The target was Baculoviral IAP repeat-containing protein 5-like.

Target sequence: MSEVPSRSSDKLLDYGRMYRLERRLETFKDWPFLEDCKCTPERMALAGFVHCPSESEPDVACCFFCLKELEGWEPDDDPWYEHAKRSPHCGFLNMKKDFDTLLATEFFKLEQQRLCIYIRKIGGQKIAQFREEVEQTRRNLQTLFSIAQYKDHSQPSPP

Starting minibinder: NLIVIAMRLVPILYVFNISDDDSEDGKKEFNKLFDKLSKKEQFEVMKFRKQLKSALKELDEFD

In silico complex, binder last:
């Protein structure tokens, strides 16, 4: 198990392989919905999802193209419908051709879109991280002010 | 046919720019595949390569 932090570009490369259905399907090895459901691994993969499980959340799925993450799946959920509802402008969902019939120029346009989407998501995550760090610093300072005010009503310690 | 060539080119471009690995074998394979493309397709590859390089610089700045 690696302790080295992932680079921001790691998923960009990995997800570039996910235009292939079989590559997406391979990610659903530990997916919890196998039978008697609409959200089977096959249907999840057909809808553009890859499986992104964590120890606490075994049913997280992410679109390789638009990066929308969905969880809390139920057996009657239709993966394509849920994806289209949450990400109606997803370039994968709106492909008019089977992938194997794309022109090279069409493929490069899709990859340009995927790249742009990836950059926006990572940038947004870093901004959100920064805002959270600022808020935590603000809360820490408020705690220190409260402690300092309380000590001002007490006898100060000699240096 | 051409989609197969394009699909082999993109991983090579990612490796060049993510790993900073400009190996002679990688360059040779890229040129072999690139030369099979039409001029219009070659233009689109070079445009994408430029965009990829710029985007990876931005991602690296976030690390």

Every structure and binding outcome here was computed, not measured.

The first candidate carried Glu41Gln, Leu56Ile and Phe62Leu; predicted binding diminished. In the parent, the best design so far, Glu41 had rested against target Ala104, and Phe62 against target Ile122, Gly123 and Lys126, while Leu56 made little contact. The candidate could not be placed reliably, so no single mutation could be blamed.

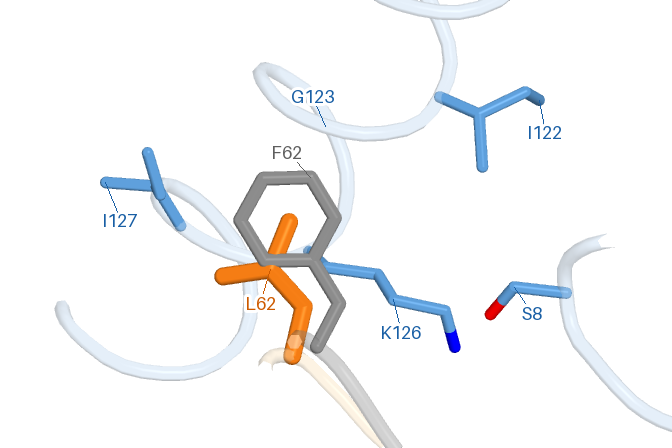
Phe62Leu near target Ile122, Gly123 and Lys126, with the old side chain gray, the new one orange and target residues blue. Only one of the repeated predictions is pictured each time, with dashes for its possible hydrogen bonds; the text follows the consensus of the predictions, so the two can differ.

For the Leu2Lys, Glu58Asp and Asp63Asn variant, predicted affinity held steady. Binder positions 2 and 58 had only grazed the target. Terminal Asp63 had hydrogen-bonded to target Ser8, whereas Asn63 merely brushed target Lys126, suggesting that this bonding was dispensable. The parent stayed.

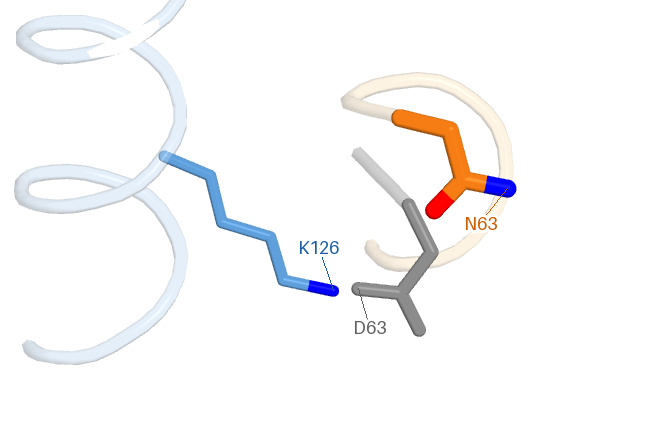
Asp63Asn near target Lys126, with the old binder overlaid on the new pose.

Introduced alone, Phe48Leu impaired predicted binding. The ring, on binder helix 3, had lain against target Phe108, Glu111 and Gln112. No dependable pose emerged, but shorter, branched leucine may have fitted that surface poorly.

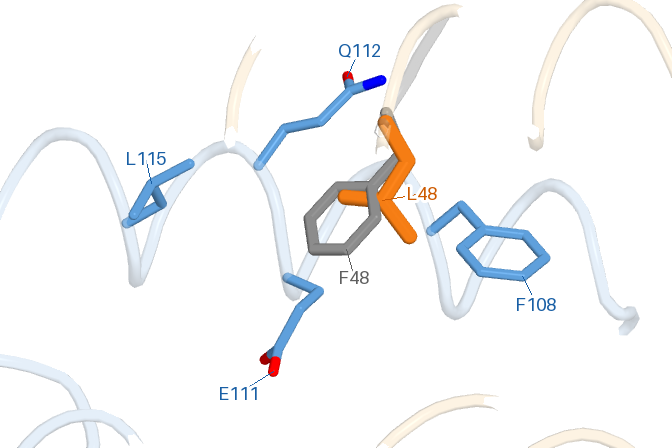
Phe48Leu on the parent's pose, near target Phe108, Glu111 and Gln112.

The next candidate combined Asp20Gly, Phe48Met and Ala55Gly; modelled binding was enhanced, and it became the parent. Met48 kept contact with target Glu111 and Gln112, perhaps because its flexible chain could adapt where leucine could not. Gly20 and Gly55 made little or no contact, while binder Val15 and Leu37 gained target Leu13 and Phe108, respectively. Credit belonged to the combination.

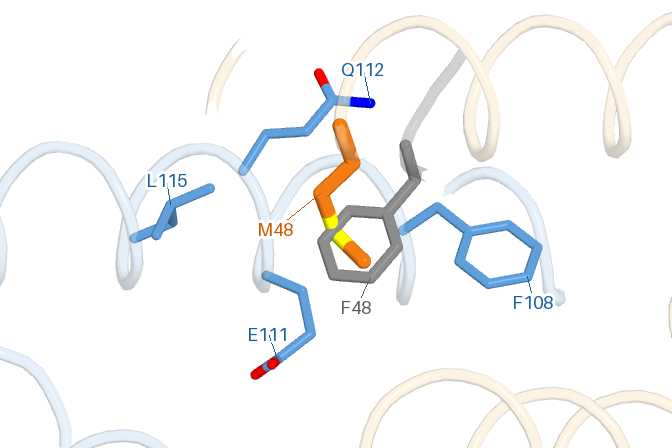
Phe48Met near target Phe108, Glu111 and Gln112.

With Ile3Val, Leu37Phe and Glu44Ile, computed affinity declined sharply, leaving no trustworthy pose. Ile3 had touched target Phe99 and Phe107, Leu37 had touched target Phe108, and Glu44 had hydrogen-bonded to target Gln112. An isoleucine side chain cannot form such bonds, though the size changes at the other positions could also have mattered.

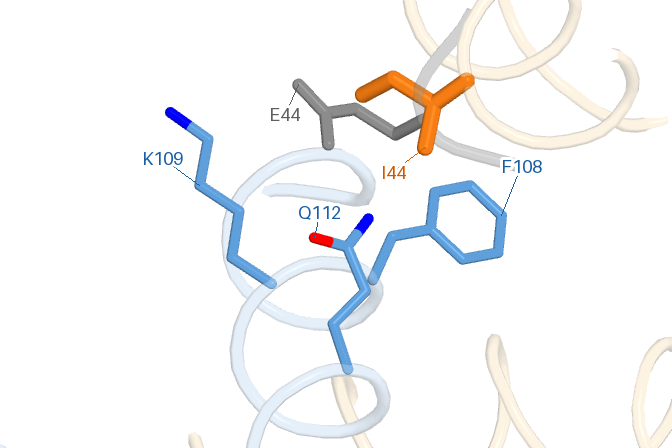
Glu44Ile on the parent's pose, near target Phe108, Lys109 and Gln112.

On its own, Tyr14His severely impaired predicted binding. On binder helix 1, tyrosine had covered target Leu12 and Leu13 and hydrogen-bonded to target Glu111. The new pose was uncertain, but a smaller, more polar ring plausibly suited those leucines less well.

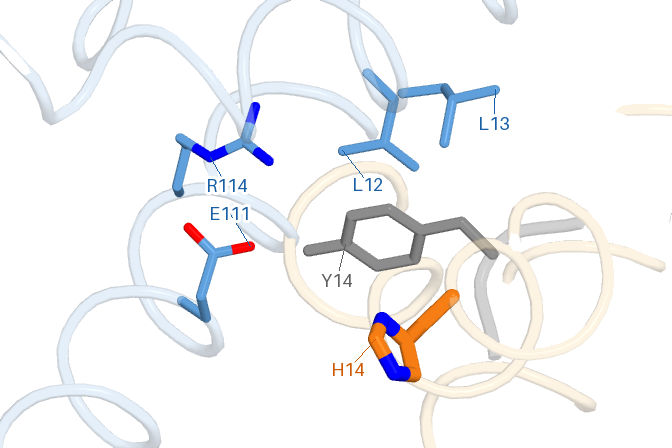
Tyr14His on the parent's pose, near target Leu12, Leu13 and Glu111.

Another candidate carried Glu44His, Val45Ser and Gln51Leu; expected binding was greatly diminished. In the parent, Glu44 and Val45 had met target Phe108, and Glu44 and Gln51 had met target Gln112. Putting polar serine by the ring and nonpolar leucine by the amide may have mismatched both, though there was no reliable pose to check.

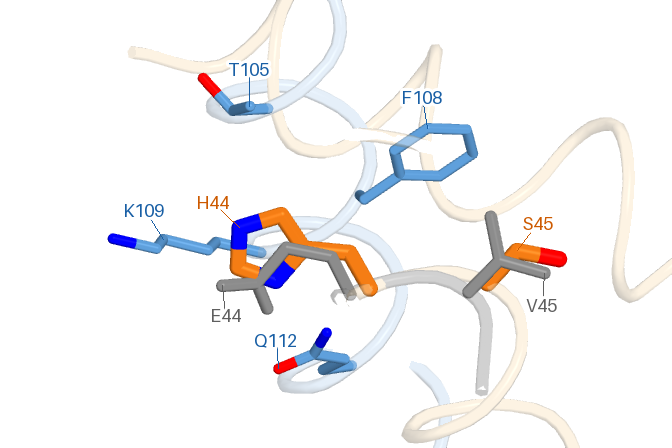
Glu44His and Val45Ser on the parent's pose, near target Phe108 and Gln112.

For the Tyr14Arg, Ile18Leu and Glu41Ser variant, predicted affinity fell steeply, and its placement was unresolved. Tyr14 and Ile18 had shared target Leu12, while Glu41 had lain along target Ala104, Thr105 and Phe108. Bringing a charge to the leucine patch was one possible cause.

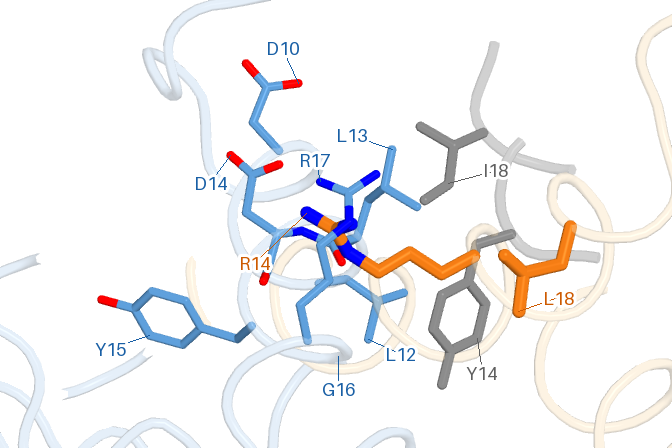
Tyr14Arg and Ile18Leu on the parent's pose, near target Leu12, Leu13 and Arg17.

Together, Ala6Leu, Leu37Glu and Glu41Gln badly impaired modelled binding, with no convincing pose. All three original residues had touched target Phe108, and Ala6 also met its neighbor Phe107. Leucine may have crowded those rings, or the charge at binder position 37 may have suited them poorly.

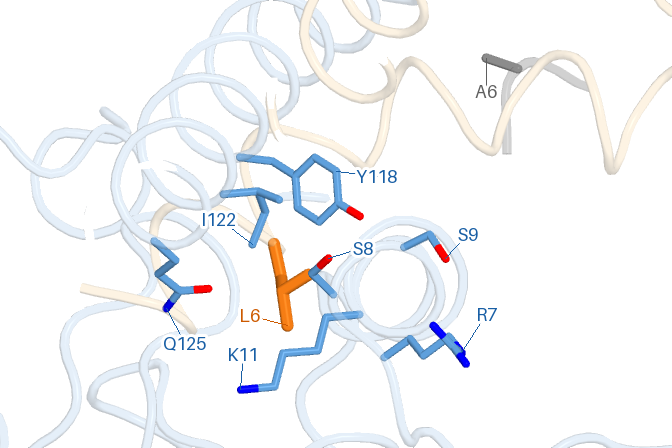
Ala6Leu on the parent's pose, with target Arg7, Ser8, Tyr118 and Ile122 drawn.

Then came Glu41Met; predicted binding diminished. Methionine still reached target Ala104 and Phe108 but lost Thr105, and binder Leu37 and Glu44 both came away from target Phe108. Extra hydrophobicity apparently did not make up for losing the acidic group.

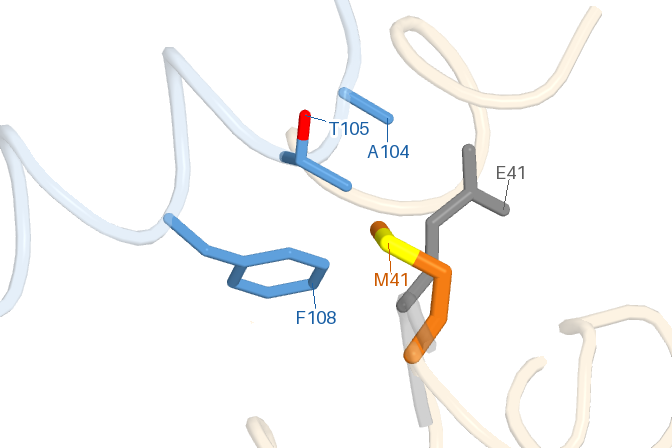
Glu41Met near target Ala104, Thr105 and Phe108.

For Phe62Leu alone, computed affinity improved, giving a new parent. Near the end of binder helix 3, leucine kept target Lys126 and Ile127 and added Gly123, while binder Leu59 regained target Ile119. The smaller side chain may have let the helices settle together. This mutation had also been in the first candidate, a reminder that a losing combination can contain a useful change.

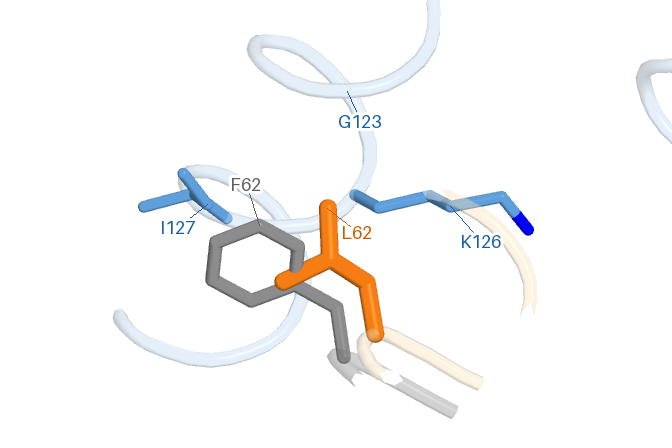
Phe62Leu near target Gly123, Lys126 and Ile127.

When introduced into this parent, Tyr14Leu, Val15Ile and Asp60Glu strongly impaired predicted binding, and the pose became unreliable. Asp60 had made no lasting contact, so suspicion fell on the other two, which had covered target Leu13. Hydrophobicity without a ring may not have sufficed at binder position 14.

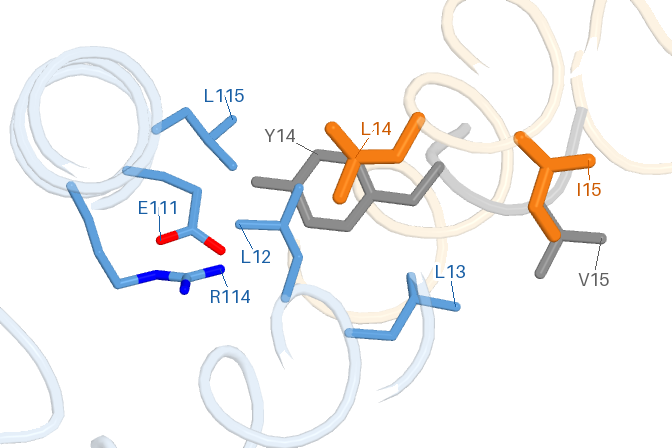
Tyr14Leu and Val15Ile near target Leu12, Leu13 and Glu111.

The following candidate carried Pro11Asp; modelled binding was enhanced, and the mutation was kept. Proline had only skimmed target Leu13, whereas aspartate formed a salt bridge with target Arg17. The charge pair was the likely benefit, though removing a proline may also have steadied binder helix 1.

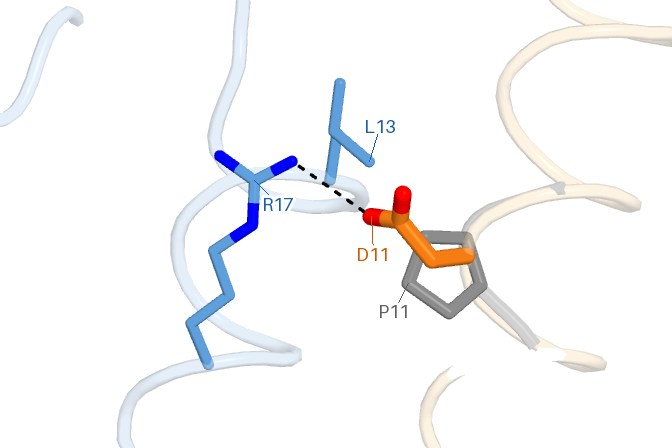
Pro11Asp near target Leu13 and Arg17.

For the Glu41Asp variant, expected affinity held steady, and the parent was retained. The shorter acid traded target Ala104 and Thr105 for Phe108. Set beside the methionine result, this suggested that charge or polarity mattered more here than exact reach.

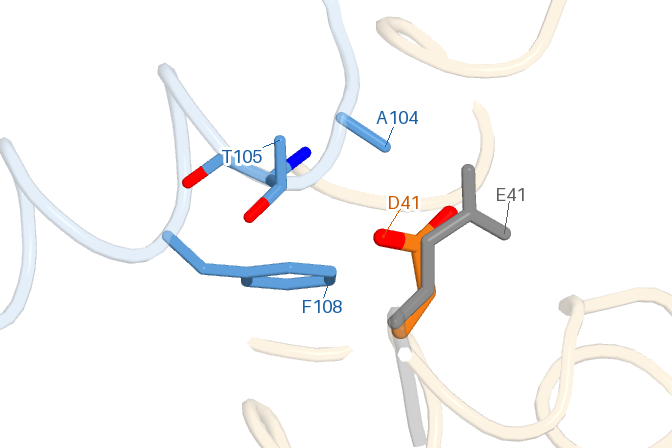
Glu41Asp near target Ala104, Thr105 and Phe108.

Introducing Leu2Tyr, Gln51Lys and Glu58Leu had essentially no effect on predicted binding. All three new side chains made only glancing contact, and Lys51 lacked glutamine's hydrogen bond to the backbone of target Gln112. Added contacts from binder Met7 and Ile18 may have compensated. None of the mutations was kept.

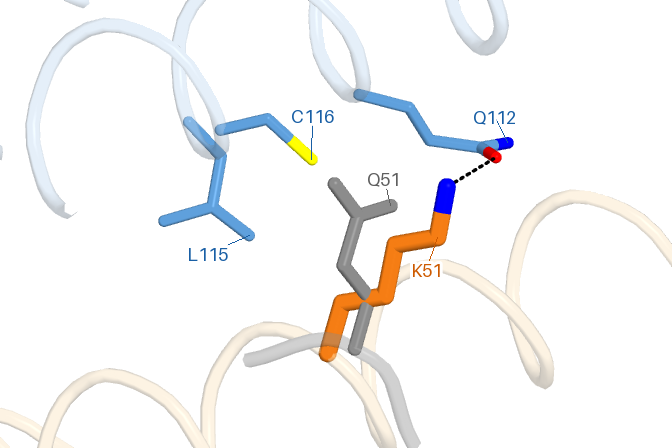
Gln51Lys near target Gln112, Leu115 and Cys116.

Next came Ile3Leu, Met7Phe and Tyr14Phe; computed binding was enhanced, and all were carried forward. Leu3 added target Asp100 to its existing contacts. Phe7 kept target Phe99 and Phe107 and also reached Arg17, Tyr19 and Arg20, whose flat groups can suit an aromatic partner. Phe14 touched only target Leu12, so the hydrogen bond to target Glu111 was not essential in this setting. The broader coverage by Phe7 was a plausible source of the gain, but it was not tested alone.

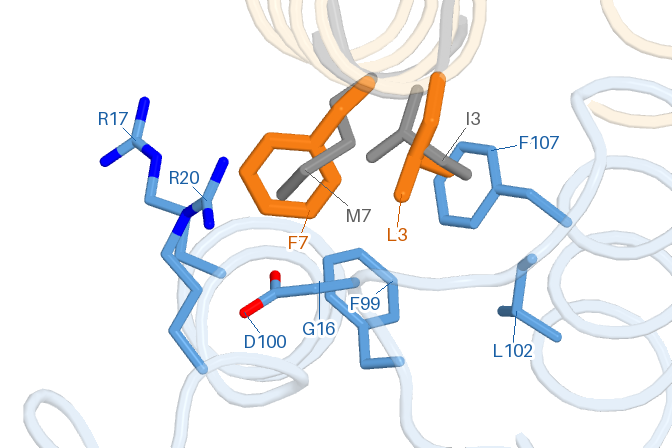
Met7Phe and Ile3Leu near target Arg17, Arg20, Phe99, Asp100 and Phe107.

For the Phe7Ile, Glu41Asp and Val45Gly variant, predicted affinity held steady, and the parent stayed. Ile7 retained only target Phe99 and Phe107, Gly45 scarcely reached target Phe108, and binder Asp11 lost its salt bridge. A hydrogen bond from Asp41 to the backbone of target Thr105, with fresh packing elsewhere, may have offset this, but the contacts did not fully explain the tie.

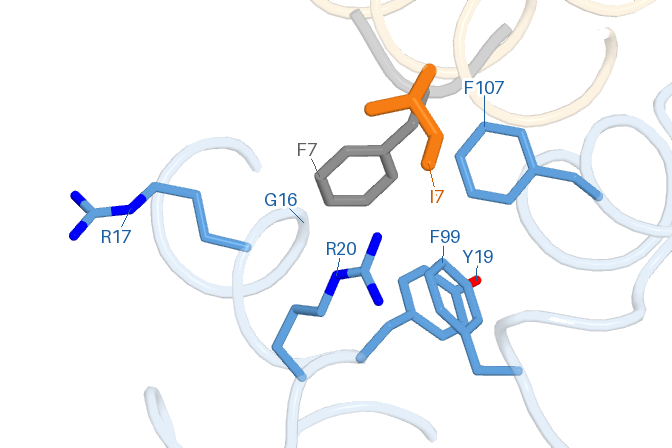
Phe7Ile near target Arg17, Tyr19, Arg20, Phe99 and Phe107.

The best design overall carried Ile3Leu, Met7Phe, Pro11Asp, Tyr14Phe, Asp20Gly, Phe48Met, Ala55Gly and Phe62Leu, and was predicted to bind far better than the start.

Final sequence: NLLVIAFRLVDILFVFNISGDDSEDGKKEFNKLFDKLSKKEQFEVMKMRKQLKSGLKELDELD

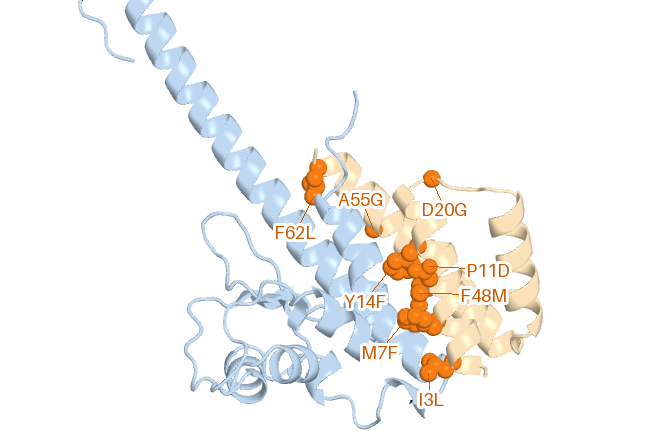
The final complex, with the target pale blue, the binder pale orange and side chains that differ from the start as orange spheres.

The predictions favored a largely hydrophobic face built from two binder helices. On helix 1, Leu3, small Ala6, Phe7 and Val10 covered the target's cluster of Phe99, Phe107 and Phe108. An acid at position 11 paired with target Arg17, and tyrosine or phenylalanine at 14 joined Val15 and Ile18 over target Leu12 and Leu13.

On helix 3, they favored an acid at 41, Glu44 bonded to target Gln112, and methionine or phenylalanine at 48. Leucines at 52, 59 and 62 followed the target helix from Leu115 to Lys126. The clearest things to avoid in the binder were histidine at 14, methionine at 41 and leucine at 48, each of which lowered predicted binding alone. Bulk at 6, arginine or leucine at 14, and replacement of Leu37 or Glu44 looked risky too, but were only tried in combinations.